Designing a nanobody against a FeoA-like protein

The target is a bacterial protein containing a FeoA-like domain, a family associated with ferrous iron transport. The site combines a helix bearing both charged and hydrophobic side chains with neighbouring loops and largely hydrophobic strands.

Target sequence: MKLSQIKIGQRFRVLKVDSEGEIGKRLVEMGFVFGAEGRVIRVALLGDPIQICLGGYNISIRKSEAEKIIVEQLPECRKIRNRHGRRWWWNR

Starting nanobody: QVQLVESGGGLVQAGGSLRLSCAVSGRTSNVFRTGWFRQAPGKEREFVATILWINDYTLYADSVKGRFTISRDTAKNMVFLQMNSLKIEDTALYYCAVGPNPDAPRARDRNGYVYWGQGTQVTVSS

Backbone model:
């Protein structure tokens, strides 16, 4: 499935990225490689960009970029930390 | 703020090896990439190598691929550049740099790096 299809709060693992184009090369340089794990945190009020946590880093990508990333959805394995004890830009 | 201190530069004969170190300190939670750039006299600062802190993914300039290896010690926030099979054209001032922003346009572009060290001189003699 595409990363653009992952719902807010859901976890994913990267299976592949179309790296032939300039956009795909940028996505790899942002850390989107085989086996990378992340979570969709939010979508901006205008529907684009999509904010994700990838390996503990907050990353904003366009919906069109997320469509180039093939993922598998991961089940929720542990509870999300209490929001009061977390700064979501700096926490991993 | 992030602070960078390079070390390990020196004089070495062609074909030799040298290991550069970069100590990264300060607000290291804001570090996404650490890269090495170099500047020879009269030339622009050029990309050498970079490593992503998220997964240790590495990129190299074509001119150093196969000869140089970038790595890091995650416990100590140290980044290393192992330089093997050194050539006279590798002579330059070597800078360590930090890119805090994963959204930067290109990992090879010096404009994507915000914090810079003072540099360490590498001189390769024949």

All structures and binding effects here are computed, and none is measured. Numbering is sequential along each chain, with no antibody scheme. Substitutions are always in the binder, and each variant is built on and compared with the current lead, the best design so far.

1. Should we expect weaker binding from L to F at position 59, D to M at 103 and A to N at 107? Prediction: No, binding improves, and this becomes the current lead. In CDR2, F59 adds target V28 to the leucine's contact with E29. In CDR3, where aspartate only grazed the surface, M103 packs against target I59 and S60 and makes a backbone hydrogen bond to R26. Binder N107 preserves the contacts with target E29, and binder R106 gains packing along the helix, although binder Y57 loses target V28. Better hydrophobic coverage may explain the gain, but no substitution is tested alone.

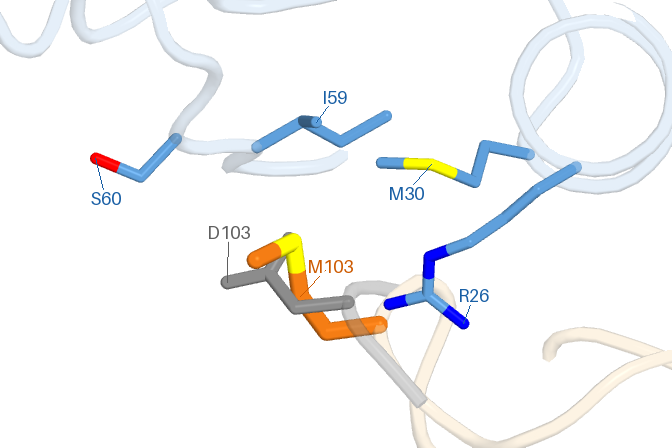
D to M at 103 beside target R26, M30, I59 and S60, with the old side chain gray, the new orange and the target blue. Throughout, dashed lines are the polar contacts of just the one model drawn; only those that persist from model to model count as bonds in the text.

2. What happens to binding with L to V at position 52, N to L at 55, Y to F at 57 and A to P at 104? Prediction: It weakens sharply, and no reliable complex emerges. In the lead, binder Y57 rests against target V33, while the other three merely brush the target. Proline could restrict CDR3, but the cause is unresolved.

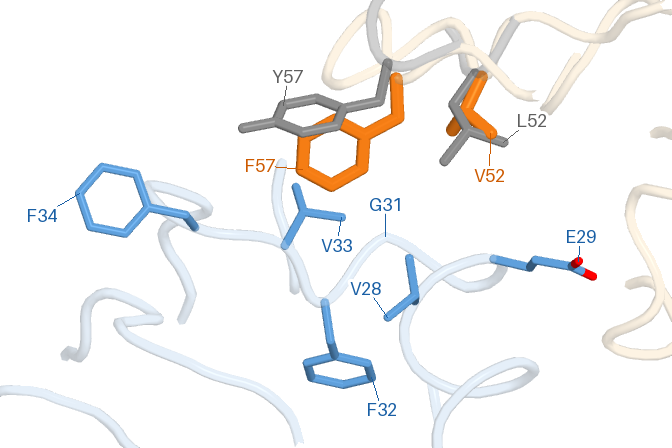
Y to F at 57 and L to V at 52, overlaid on the earlier pose near target V28, E29 and V33.

3. Do V to T at position 31 and N to S at 101 undermine the current lead? Prediction: Yes, severely, leaving the binding geometry uncertain. Binder V31 makes a backbone hydrogen bond to target Y57, which threonine could also make, and N101 has no steady contact. The contacts do not explain this loss.

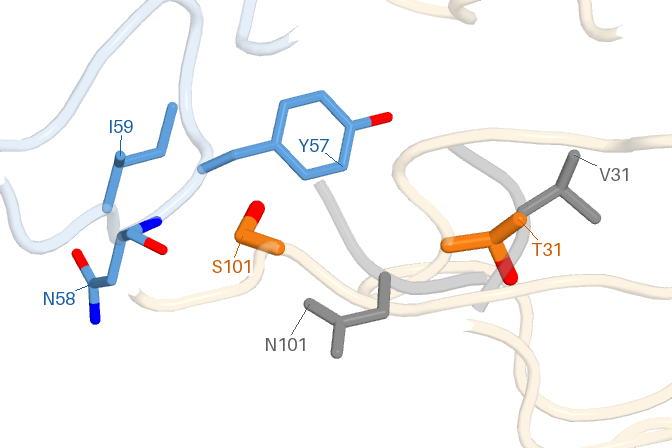
V to T at 31 and N to S at 101, with target Y57, N58 and I59.

4. Should binding suffer with F to Y at position 32, I to M at 54 and P to L at 102? Prediction: Yes, greatly, with no dependable placement. All three original residues pack around target Y57. The replacements remain largely hydrophobic, so shape may matter here as much as greasiness.

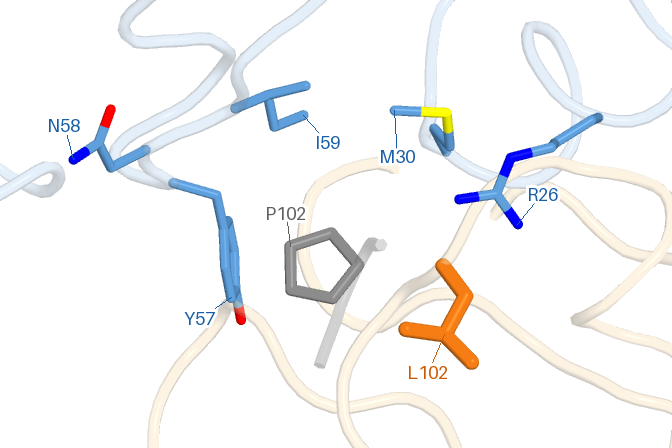
P to L at 102, overlaid on the earlier pose near target M30, Y57 and I59.

5. What is the effect of I to E at position 54, N to G at 55, M to E at 103 and P to Q at 105? Prediction: Binding is much weaker, and the pose is unresolved. Binder I54 normally covers target L54, G55 and Y57, while M103 covers target I59. Burying glutamates against these surfaces would probably be costly.

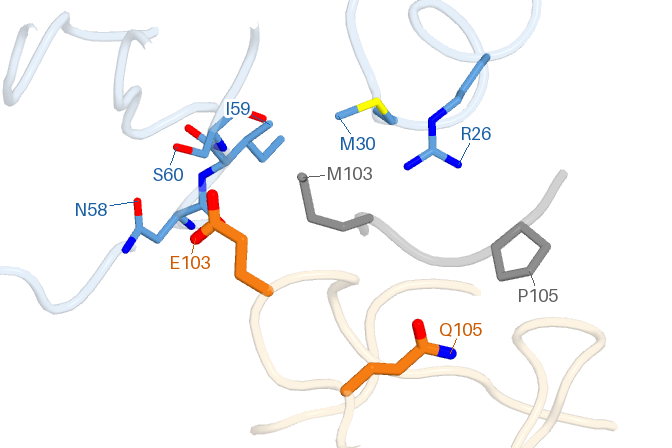
M to E at 103 and P to Q at 105, overlaid on the earlier pose near target R26, I59 and S60.

6. Do F to I at position 32, F to W at 59 and N to H at 107 set the lead back? Prediction: Yes, a long way, with no credible docking. The lead's F32 meets target M30 and Y57, while its F59 and N107 both meet target E29. Removing one ring and enlarging the other two side chains may spoil the fit.

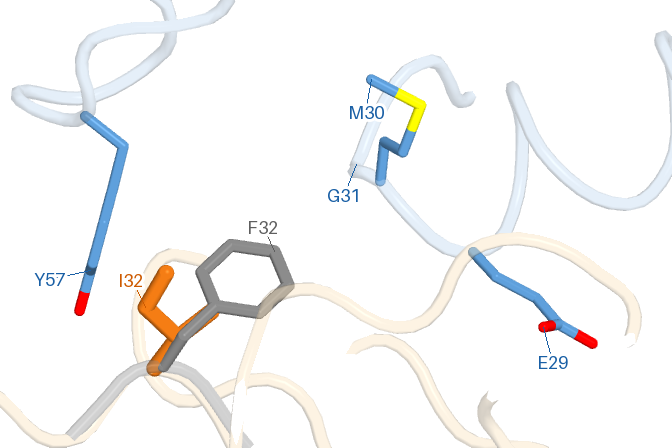
F to I at 32, overlaid on the earlier pose near target M30 and Y57.

7. Would a variant bind worse with V to I at position 31, L to R at 52, N to A at 107 and V to A at 114? Prediction: Yes, far worse, and its position is uncertain. Binder L52 skirts target V28, E29 and G31, where a long arginine may not fit. Positions 31 and 107 also make contacts, so blame cannot be assigned.

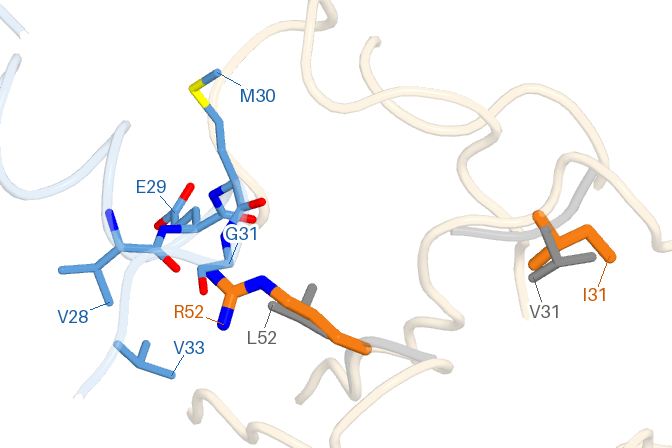
L to R at 52 and V to I at 31, overlaid on the earlier pose near target V28, E29 and G31.

8. How does binding respond to F to L at position 32, F to I at 59, A to S at 104 and N to Y at 107? Prediction: It falls steeply, without a trustworthy pose. The two phenylalanines together cover target V28, E29, M30 and Y57. Smaller branched side chains may replace their flat faces poorly, and tyrosine may crowd target E29.

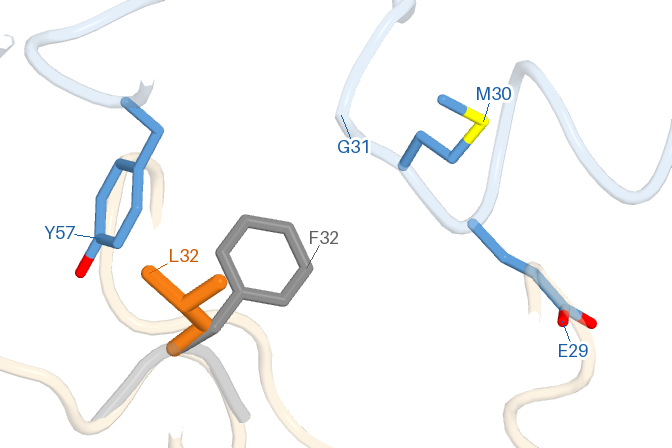
F to L at 32, overlaid on the earlier pose near target M30 and Y57.

9. Do F to L at position 32 and P to W at 102 erode what the lead does well? Prediction: Yes, badly, and no clear arrangement forms. Binder F32 and P102 share target Y57, with the proline also touching target I59. Shrinking one while greatly enlarging the other plausibly disrupts this cluster.

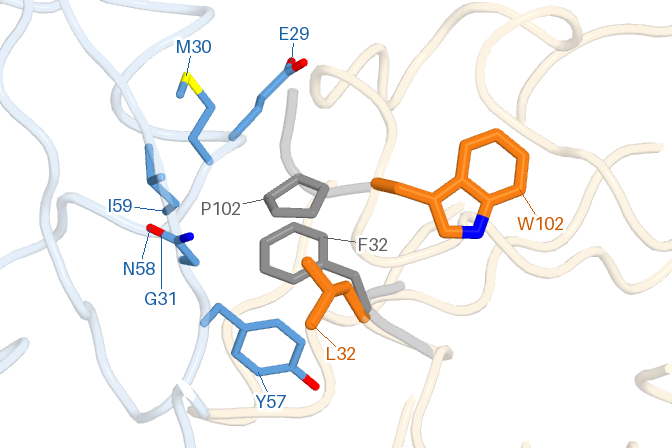
P to W at 102 and F to L at 32, overlaid on the earlier pose near target M30, Y57 and I59.

10. Should we expect weaker binding from W to R at position 53 and N to S at 101? Prediction: No, it is far stronger, and both substitutions are carried forward. R53 packs against target Y57, which tryptophan hardly reached, while position 101 still lacks a steady contact. Binder N55 gains a hydrogen bond to the target F34 backbone and P102 gains target M30, though M103 loses target S60. Flexible arginine suits aromatic surfaces and may let CDR2 settle closer, but serine could contribute indirectly.

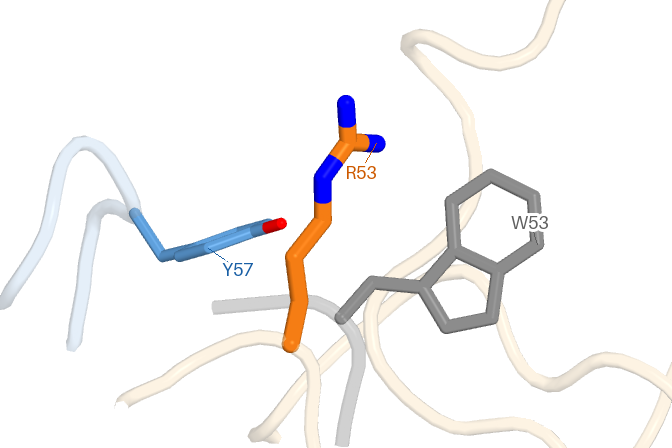
W to R at 53, with target Y57.

11. What does P to L at position 100 do to binding? Prediction: It strengthens binding, giving a new lead. Neither residue steadily touches the target, and binder R33 actually loses a hydrogen bond to the target E29 backbone. The contacts do not account for the gain, though removing proline might relax CDR3.

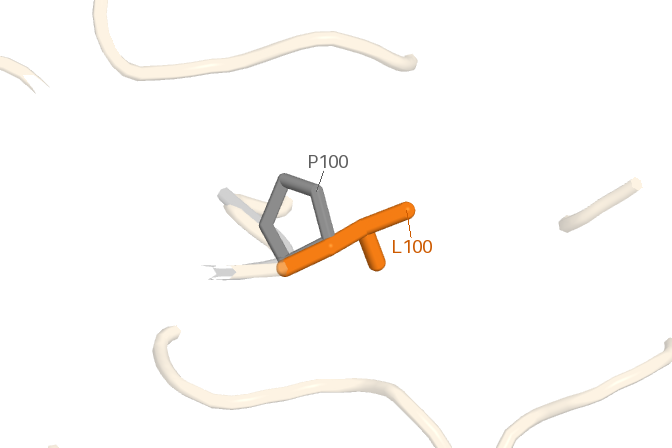
P to L at 100, with no target residue near enough to draw.

12. Do S to F at position 29, N to S at 30, V to T at 31 and V to A at 114 undermine the current lead? Prediction: No, they build on it, and all four are kept. T31 retains the backbone hydrogen bond to target Y57, position 30 loses a faint contact with it, and positions 29 and 114 have no steady partner. These contacts leave the gain unexplained. Notice that T31 and S101, harmful together in variant 3, now coexist in the lead, suggesting that context matters.

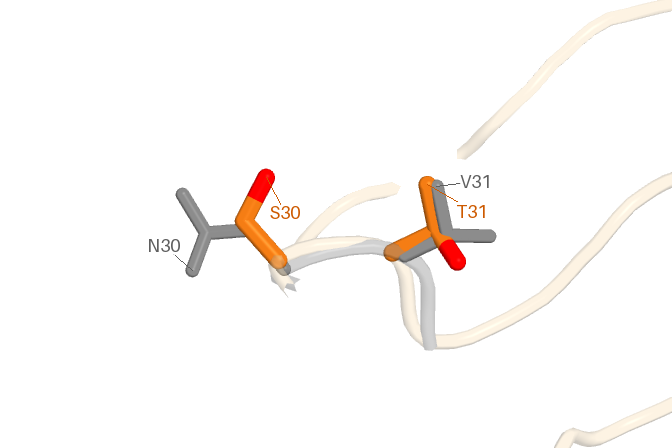
V to T at 31 and N to S at 30, with no target residue near enough to draw.

13. Should binding suffer with T to K at position 31, I to V at 54 and F to D at 59? Prediction: Yes, heavily, with no convincing complex. Binder I54 now touches target G31, A36, L54, G55 and Y57, a patch valine may underfill. Aspartate at 59 would trade ring packing for a negative charge beside target E29, probably causing repulsion.

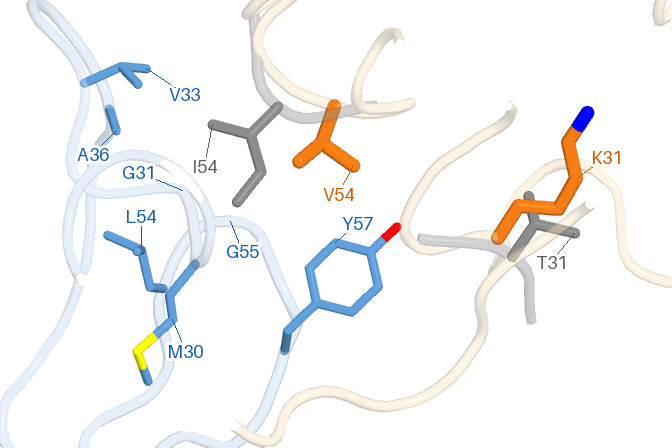
I to V at 54 and T to K at 31, overlaid on the earlier pose near target A36, L54 and Y57.

14. What do P to Y at position 102 and M to W at 103 do to binding? Prediction: They weaken it greatly, and the docking becomes unreliable. Both original residues lie against target M30 and I59. Two bulky aromatics may overfill that space and displace the backbone hydrogen bond to target R26.

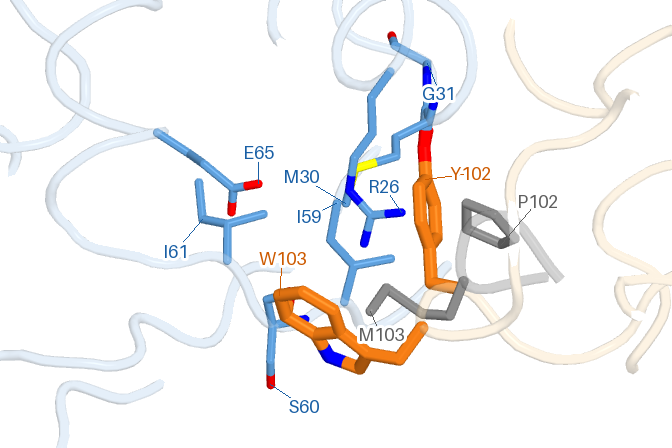
P to Y at 102 and M to W at 103, with target R26, M30, I59 and S60.

15. Do R to W at position 53, F to L at 59, N to A at 107 and N to S at 111 set the lead back? Prediction: Yes, drastically, leaving no settled pose. Three substitutions restore starting residues, partly undoing variants 1 and 10. Losing the F59 ring against target V28 and E29 may contribute, but the effects cannot be separated.

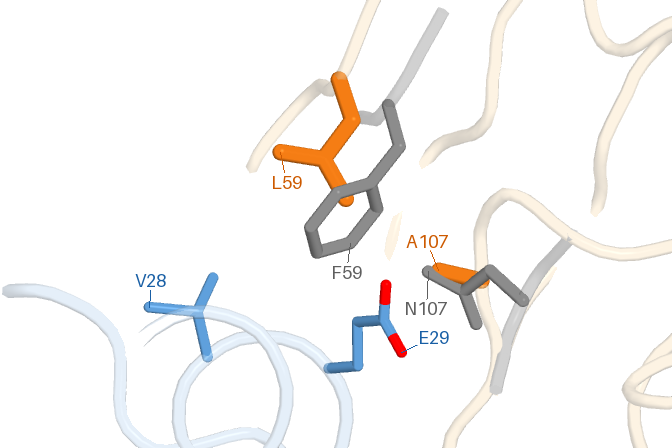
F to L at 59 and N to A at 107, with target V28 and E29.

16. Would a variant with R to S at position 53 bind worse? Prediction: Yes, worse than the current lead, so arginine stays. Serine forms a hydrogen bond to target Y57, which R53 by now only grazes. A new hydrogen bond therefore need not help. Arginine's length or charge may matter in ways the contacts do not reveal.

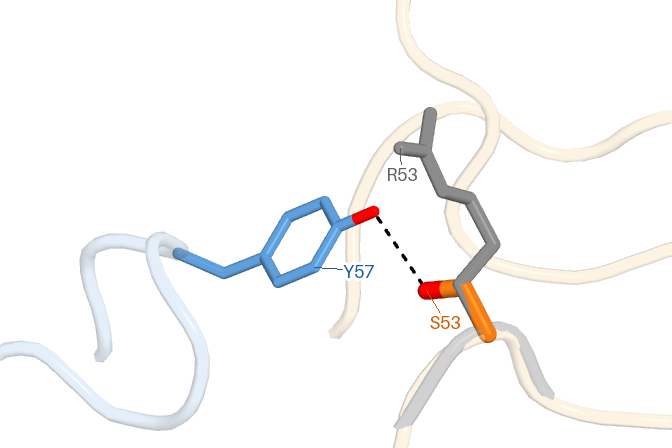
R to S at 53, with target Y57.

17. What happens with T to N at position 31, F to Y at 32, F to M at 59 and P to W at 102? Prediction: Binding drops sharply, and the nanobody cannot be placed reliably. The lead's T31, F32 and P102 all engage target Y57, while F59 covers target V28 and E29. Both patches may be disturbed at once.

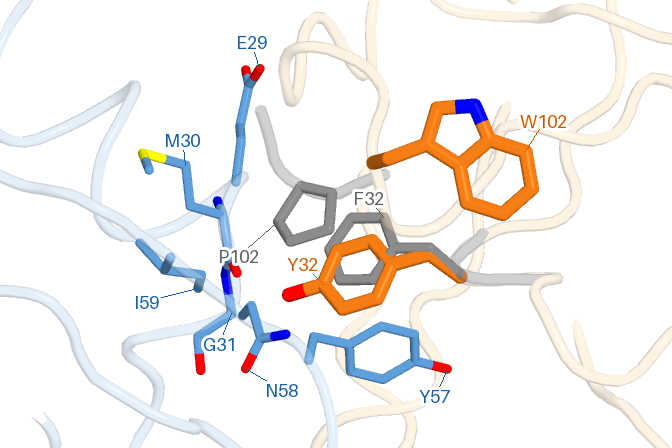
P to W at 102 and F to Y at 32, overlaid on the earlier pose near target M30, Y57 and I59.

The best design is variant 12, which also carries the substitutions of variants 1, 10 and 11. It is predicted to bind far better than the start, with a confidently modelled interface.

Final sequence: QVQLVESGGGLVQAGGSLRLSCAVSGRTFSTFRTGWFRQAPGKEREFVATILRINDYTFYADSVKGRFTISRDTAKNMVFLQMNSLKIEDTALYYCAVGLSPMAPRNRDRNGYAYWGQGTQVTVSS

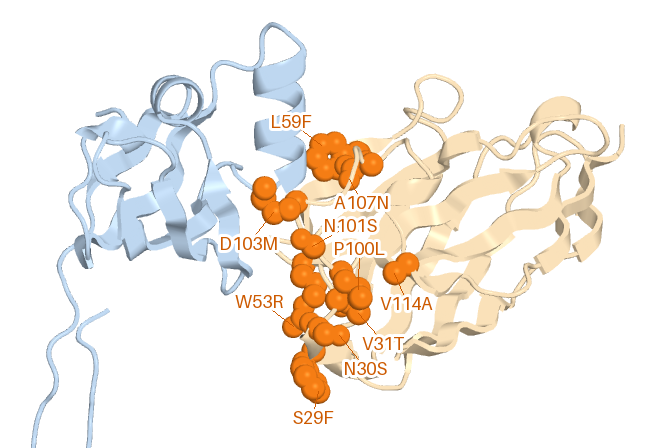
The final complex, with the target pale blue, the binder pale orange and side chains that differ from the start as orange spheres.

What, then, does this target want? Around target M30, Y57 and I59, the predictions favor closely fitted hydrophobic binder residues: aromatic F32, branched I54, compact P102 and flexible M103. They also favor aromatic rings at binder positions 57 and 59, covering target V28, E29 and V33.

Polar contacts complete the modelled interface. Binder R106 supplies a positive charge for salt bridges to target E22 and E29, and binder N55 bonds to the target F34 backbone. Binder T31, M103 and N107 make backbone hydrogen bonds to target Y57, R26 and E29, respectively. Single substitutions support arginine over serine at 53 and leucine over proline at 100.

The predictions disfavor variants that replace binder F32, enlarge P102 or put acidic residues at 54, 59 or 103. Those changes always come with others, so they are cautions about combinations, and their individual costs remain unknown.